Interviewer: The target is a DUF4258 domain-containing protein from Thermaceae, with this sequence: MAGGEEPFDFSTSQIHAWEVERIRQAFRQGRYSIEKHAFRRMMERGIRPNEVRDVVMNGAAVSKDLPGNPRDRRPGINFERTLEDDRRVRVKVSWREGYFVVTTHEVSG

The starting design is a 70-residue minibinder: QKKRKRFYVYVFFGDDDESPKEILKEFIELLERYEKRFPDFGKELKEQMEEALKNGAKNVYFEITEYEEQ

A model of the two together, with the target as the first chain:
Amino acid sequence: MAGGEEPFDFSTSQIHAWEVERIRQAFRQGRYSIEKHAFRRMMERGIRPNEVRDVVMNGAAVSKDLPGNPRDRRPGINFERTLEDDRRVRVKVSWREGYFVVTTHEVSG
Amino acid sequence: QKKRKRFYVYVFFGDDDESPKEILKEFIELLERYEKRFPDFGKELKEQMEEALKNGAKNVYFEITEYEEQ
């Protein structure tokens, strides 16, 4: 497989280390975006951009959402981290037109 | 004592059903409402969104400065 063009292997729900590394390399370089609905929820819930980055860089890749599910419109990889204030934050990273995009987040705790 | 971090945030507006102008106005109002939650960058981000609104931007790229406690 020629690397670098498709950032996800959606033929399997298994999360490959190279998928995670591609995402983290992009986040390390600041090459990602936040989708408008995710950004709205961040402001409403008090989740800072630095915390989103921390979840992706230092959290666990916990699941992959595959295409073809009407309720899950954005395939991607979910990352999760319990922050030092005990909030459990989950962030989904997707691919959209050449960019890794944060499209969903959850907070529990 | 405080460290300064910079983050680059690209807010992508979809091309399907919402006006970038109305979304920017909404975000400016949210930043005004929740300003205390974002003391390090909320004012800066609001100013950048106001400038984007003035210039009719359809996709915007924001620079955010955030401080850490030492």

Designer: Every structure and binding outcome here is a computer prediction rather than a measurement.

Interviewer: The first candidate pairs V11F with F38M. How does it fare?

Designer: The pair is predicted to be harmful. In the starting binder, Val11 on the first strand grazes target Ile34, and Phe38, in the loop between the helices, rests against target Met43. With one enlarged and the other stripped of its ring, the binder has no reliable placement on the target. Either mutation could be responsible. The starting design remains our template, the best design so far, on which the next candidate is built.

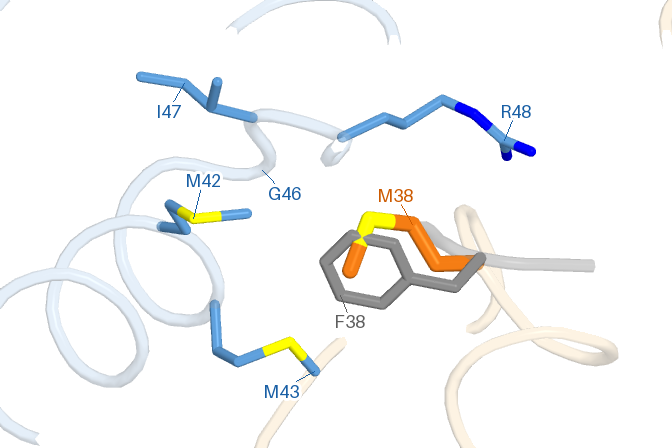
F38M near target Met43, Gly46 and Arg48, with the old side chain in gray, the new one in orange and target residues in blue. These views use one predicted model apiece and draw its polar contacts as dashes; the discussion ignores those that don't recur across predictions.

Interviewer: What about E26V, in the first helix?

Designer: It is predicted to be harmful, so Glu26 stays. That glutamate lies against target Arg40 and forms a salt bridge with it. Valine is short and uncharged, and losing the charge pairing may be why no convincing complex emerges.

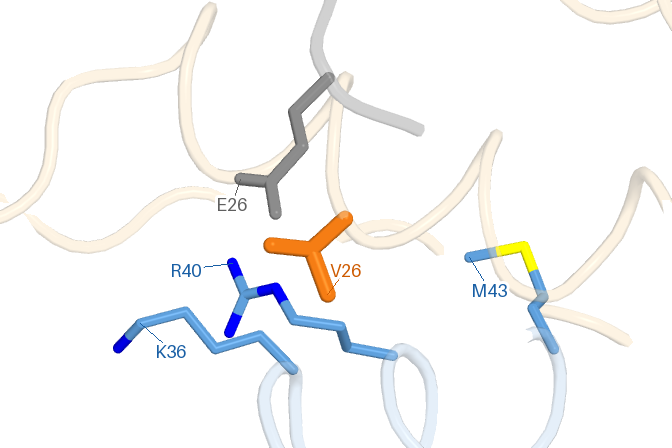
E26V laid onto the template's pose, beside target Lys36, Arg40 and Met43.

Interviewer: And L31S, further along that helix?

Designer: The prediction is that it is harmful. Binder Leu31 makes a hydrophobic contact with target Met43, whereas with serine the binding arrangement is uncertain. A small polar side chain probably covers the methionine poorly. The template keeps leucine.

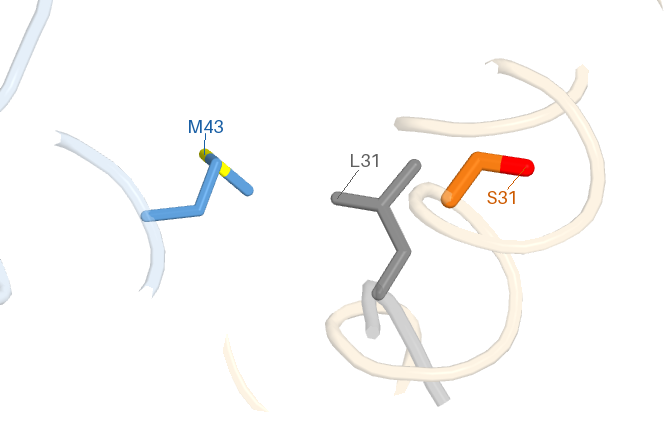
L31S next to target Met43.

Interviewer: What happens with L30K and F38L together?

Designer: They are predicted to be harmful and are set aside. Binder Leu30 and Phe38 both touch target Met43, and the candidate finds no dependable position. A charge beside that nonpolar side chain could be costly, as could losing the ring, but the two effects cannot be separated.

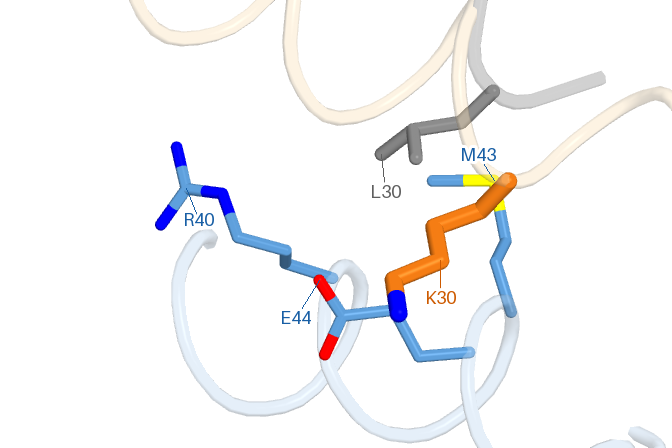
L30K overlaid on the template's pose, with target Arg40, Met43 and Glu44.

Interviewer: How does Y34L do?

Designer: This mutation is predicted to be harmful. Tyr34, on the binder's first helix, leans on target Glu44, and leucine leaves the modelled complex in doubt. Tyrosine's reach and polar hydroxyl may suit that charged neighbourhood better than a purely hydrocarbon side chain. Tyr34 is retained.

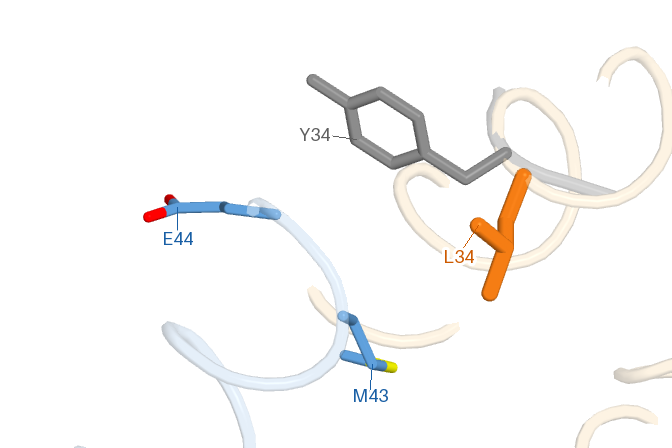
Y34L beside target Met43 and Glu44.

Interviewer: What comes of combining F12N with F38H?

Designer: A harmful effect is predicted, and the template is unchanged. Binder Phe12, on the first strand, lies against target Arg96, while binder Phe38 meets target Met43. With both made more polar, there is no trustworthy pose from which to tell which mutation matters.

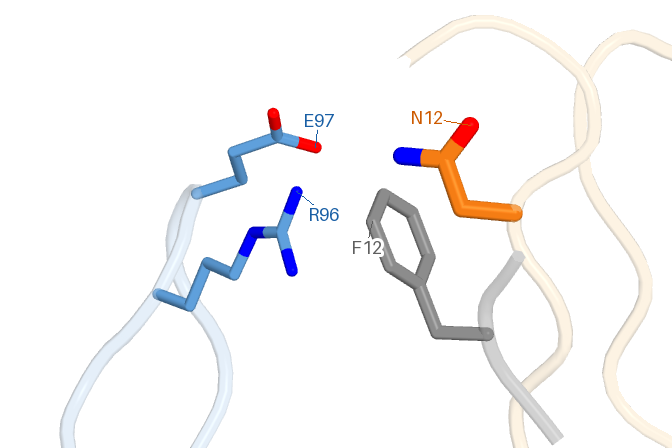
F12N with target Arg96 and Glu97.

Interviewer: What does F41V do in the second helix?

Designer: It is predicted to be very helpful, and this candidate becomes the template. Valine touches target Pro49 just as phenylalanine does, but the surrounding contacts shift. Binder Tyr34 now meets target Gly46 and hydrogen-bonds to the backbone of target Ile47, and binder Phe13 reaches target Lys36.

In exchange, binder Arg37 loses its hydrogen bond to the backbone of target Glu44, binder Phe38 leaves target Met43, and binder Glu66 stops packing against target Arg48. Plausibly, the smaller side chain lets the binder settle better against this target loop while still covering the proline.

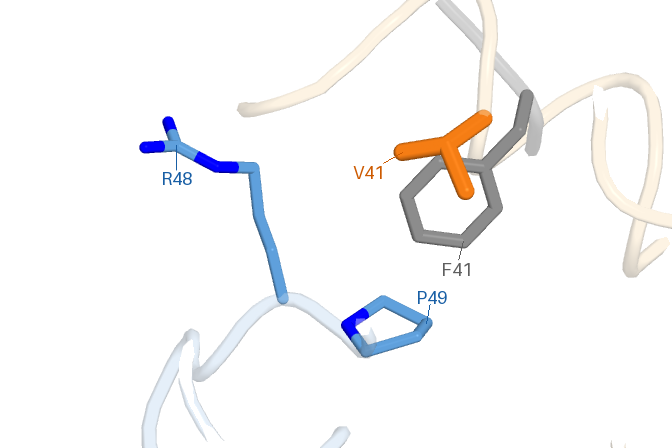
F41V beside target Arg48 and Pro49.

Interviewer: How about Y10T, on the first strand?

Designer: That one is predicted to be harmful. Binder Tyr10 rests on target Ser33 and pairs backbone to backbone with target Ile34. Threonine keeps that pairing, adds another with target Lys36, and hydrogen-bonds to the serine. Binder Leu30 and Leu31 gain contacts with target Arg40 and Phe39 respectively, while binder Phe27 loses target Met43. Lost aromatic packing may outweigh the new bonds, though the contacts give no clear answer. Tyrosine stays.

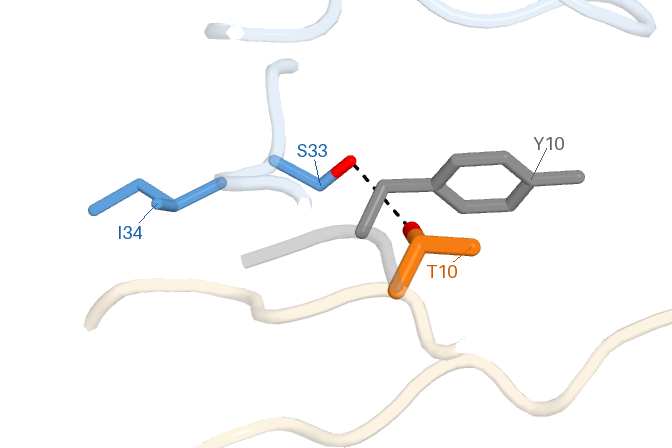
Y10T near target Ser33 and Ile34, with the old binder laid onto the new pose.

Interviewer: What is the outcome for L31I?

Designer: It is predicted to be very harmful and is dropped. Leu31 sits against target Met43 in the template, but the isoleucine candidate cannot be placed with confidence. Isoleucine is just as hydrophobic, yet branches closer to the backbone. Since serine also does poorly here, the position seems to need leucine's shape as well as its nonpolar character.

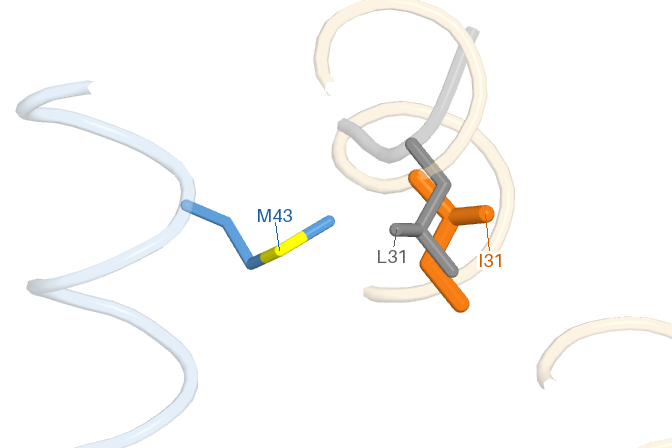
L31I next to target Met43.

Interviewer: And F7L with R37E?

Designer: Together they are predicted to be strongly harmful, so neither is kept. Binder Phe7 covers target Pro49 and Asn50, while binder Arg37 only brushes target Arg45 and Gly46. No credible pose remains after the change. The missing ring or the reversed charge could each contribute.

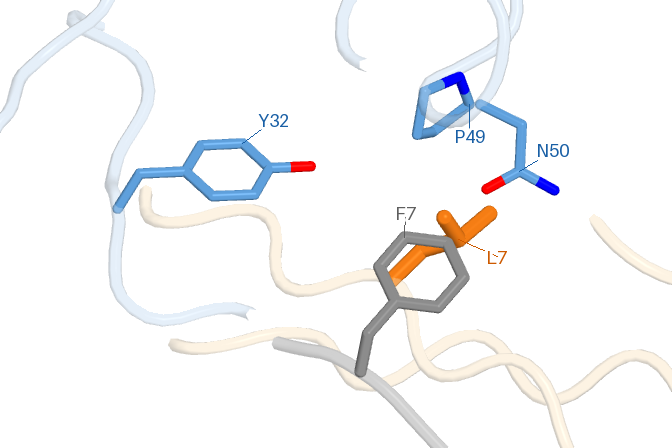
F7L superimposed on the template's pose, with target Tyr32, Pro49 and Asn50.

Interviewer: What does F38I do on its own?

Designer: The predicted effect is severely harmful. In this template, Phe38 lies against target Gly46 and Arg48, and with isoleucine the binder's position becomes unclear. A flat ring may fit along the glycine backbone and the arginine in a way that a branched side chain cannot. The template stands.

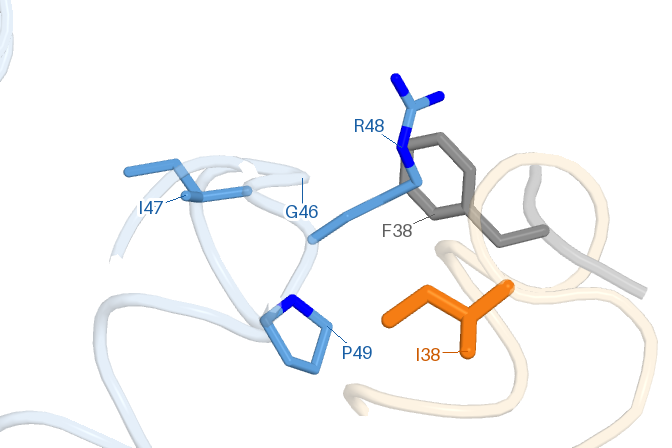
F38I laid onto the template's pose, alongside target Gly46, Ile47, Arg48 and Pro49.

Interviewer: How does the candidate with V11I and F27Y compare?

Designer: Those mutations are predicted to be harmful and are not carried forward. Binder Val11 contacts target Phe39, whereas Ile11 contacts target Lys36. Binder Tyr27 preserves the phenylalanine's packing with target Lys36, Phe39, Arg40 and Met43, and adds a hydrogen bond to that lysine's backbone. Binder Glu66 also gains a salt bridge with target Arg48. Partly burying a hydroxyl, or losing the valine's contact, might offset these gains, but the cause is unresolved.

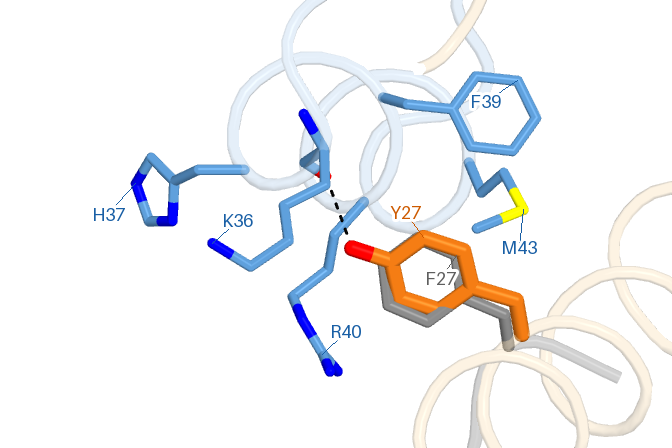
F27Y among target Lys36, Phe39, Arg40 and Met43.

Interviewer: What about F38H by itself?

Designer: It is predicted to be helpful and enters the template. Histidine keeps phenylalanine's packing against target Gly46 and Arg48, and adds hydrogen bonds to the glycine's backbone and to the arginine. Elsewhere, binder Arg37 bonds to the backbone of target Arg45, binder Glu66 forms a salt bridge with target Arg48, and the backbone of binder Tyr67 bonds to target Asn50.

A flat ring with polar nitrogens appears to suit this loop. The earlier candidate containing F38H also carries F12N and still has Phe41, and either difference could explain its opposite result.

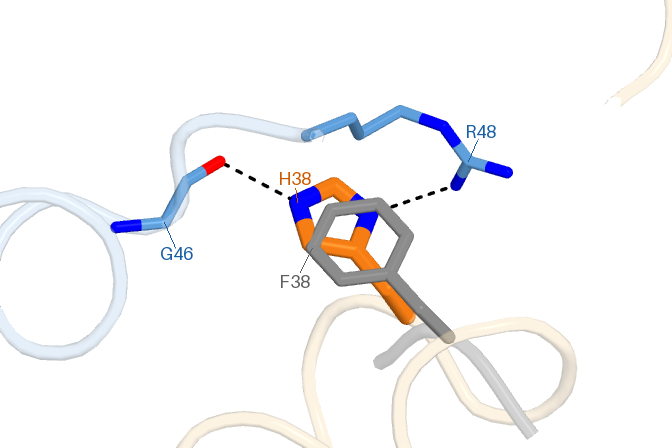
F38H with target Gly46 and Arg48.

Interviewer: Where does F12D with E69I lead?

Designer: The combination is predicted to be helpful, so both join the template. Asp12 skims target Ile34 and Lys36, as Phe12 does before it. Near the binder's tail, Glu69 has no lasting contact, but Ile69 lies against target Asn50, Glu51 and Asp54. Removing a negative charge may let the tail approach that acidic patch, although neither mutation is tested alone. The gain comes despite binder Met49 losing target Phe39 and binder Glu68 losing a salt bridge with target Arg53.

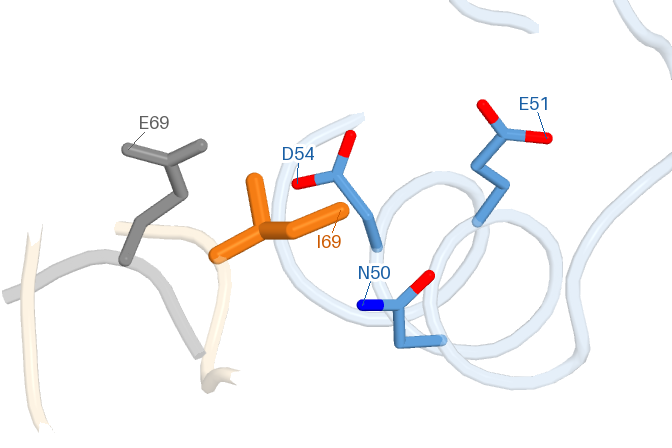
E69I near target Asn50, Glu51 and Asp54, with the old binder overlaid on the new pose.

Interviewer: And L45M, in the second helix?

Designer: It is predicted to be harmless, with no real gain, so Leu45 remains. The leucine touches target Met43, and methionine extends to target Phe39 and Pro49 too. Its wider reach may be balanced by the cost of holding a flexible side chain still.

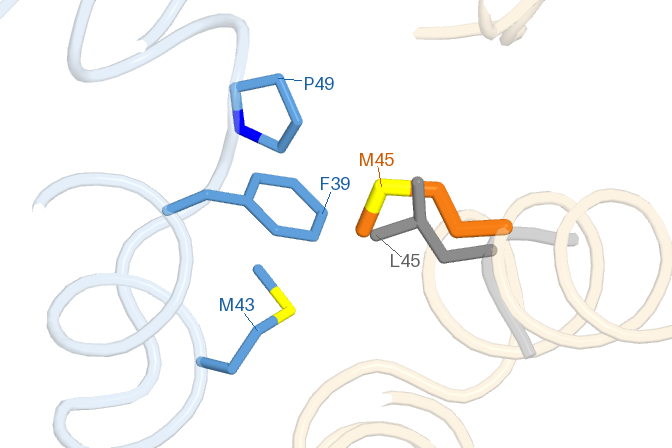
L45M with target Phe39, Met43 and Pro49.

Interviewer: What does G14E do?

Designer: The prediction is essentially neutral. Gly14, in the loop after the binder's first strand, has no steady partner on the target. Glu14 hydrogen-bonds to target Lys36, but through its backbone, so the new acidic group seems to add little. The template keeps glycine.

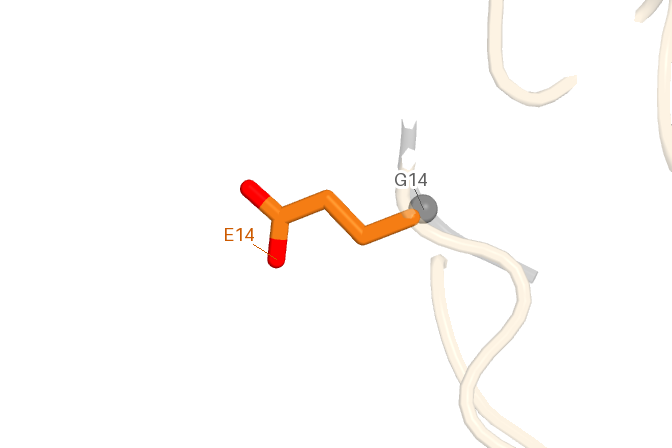
G14E, with no target residue close enough to be drawn.

Interviewer: How do Y8P and V9F fare together?

Designer: They are predicted to be helpful, and both are adopted. Binder Tyr8 makes no stable contact, whereas Pro8 meets target Gly30. Binder Val9 touches only target Ile34, while Phe9 spans target Tyr32, Ile34 and Pro49. Binder Tyr10 gains backbone pairing with target Tyr32, and binder Phe7 and Leu30 pick up target Asn50 and Glu44 respectively.

Meanwhile, binder Val11 loses target Lys36, and target Arg48 loses its hydrogen bond with binder His38 and its salt bridge with binder Asp40. The ring may fill a hydrophobic patch as the strand pairing lengthens, but the credit belongs to the two mutations jointly.

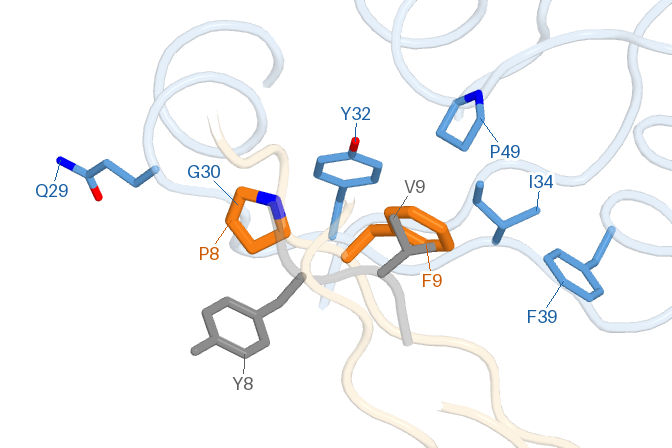
V9F and Y8P with target Gly30, Tyr32, Ile34 and Pro49.

Interviewer: Which design comes out best overall?

Designer: The one carrying Y8P, V9F, F12D, F38H, F41V and E69I. It is predicted to be far better than the start, with a confidently modelled interface. Its sequence is: QKKRKRFPFYVDFGDDDESPKEILKEFIELLERYEKRHPDVGKELKEQMEEALKNGAKNVYFEITEYEIQ

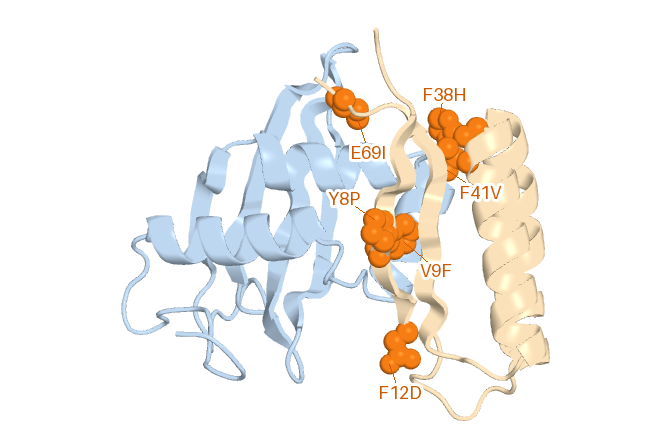
The whole final complex, with the target in pale blue, the binder in pale orange and the side chains that differ from the start as orange spheres.

Interviewer: So what does this target want from a binder?

Designer: The predictions favor hydrophobic cover for target Phe39 and Met43, supplied by binder Val11, Phe27, Leu30, Leu31 and Leu45, with methionine tolerated at 45. At the edge of that patch, acidic binder residues Glu18 and Glu26 pair with target Lys36 and Arg40.

Along the target stretch from Gly46 to Pro49, they favor rings that can hydrogen-bond to backbone, as binder Tyr34 and His38 do, and a compact valine at binder position 41. The first strand pairs with target Tyr32 and Ile34 through Tyr10, with Phe7 packing nearby. Pro8 with Phe9 is favored as a pair, as is Asp12 with a nonpolar Ile69 beside target Glu51 and Asp54.

On the binder, the predictions argue against serine or isoleucine at 31, valine at 26, a bulky ring at 41, and trading the rings at 10, 34 and 38 for threonine, leucine and isoleucine respectively. Extra hydrogen bonds alone do not ensure better predicted binding, and side-chain shape appears to matter at least as much.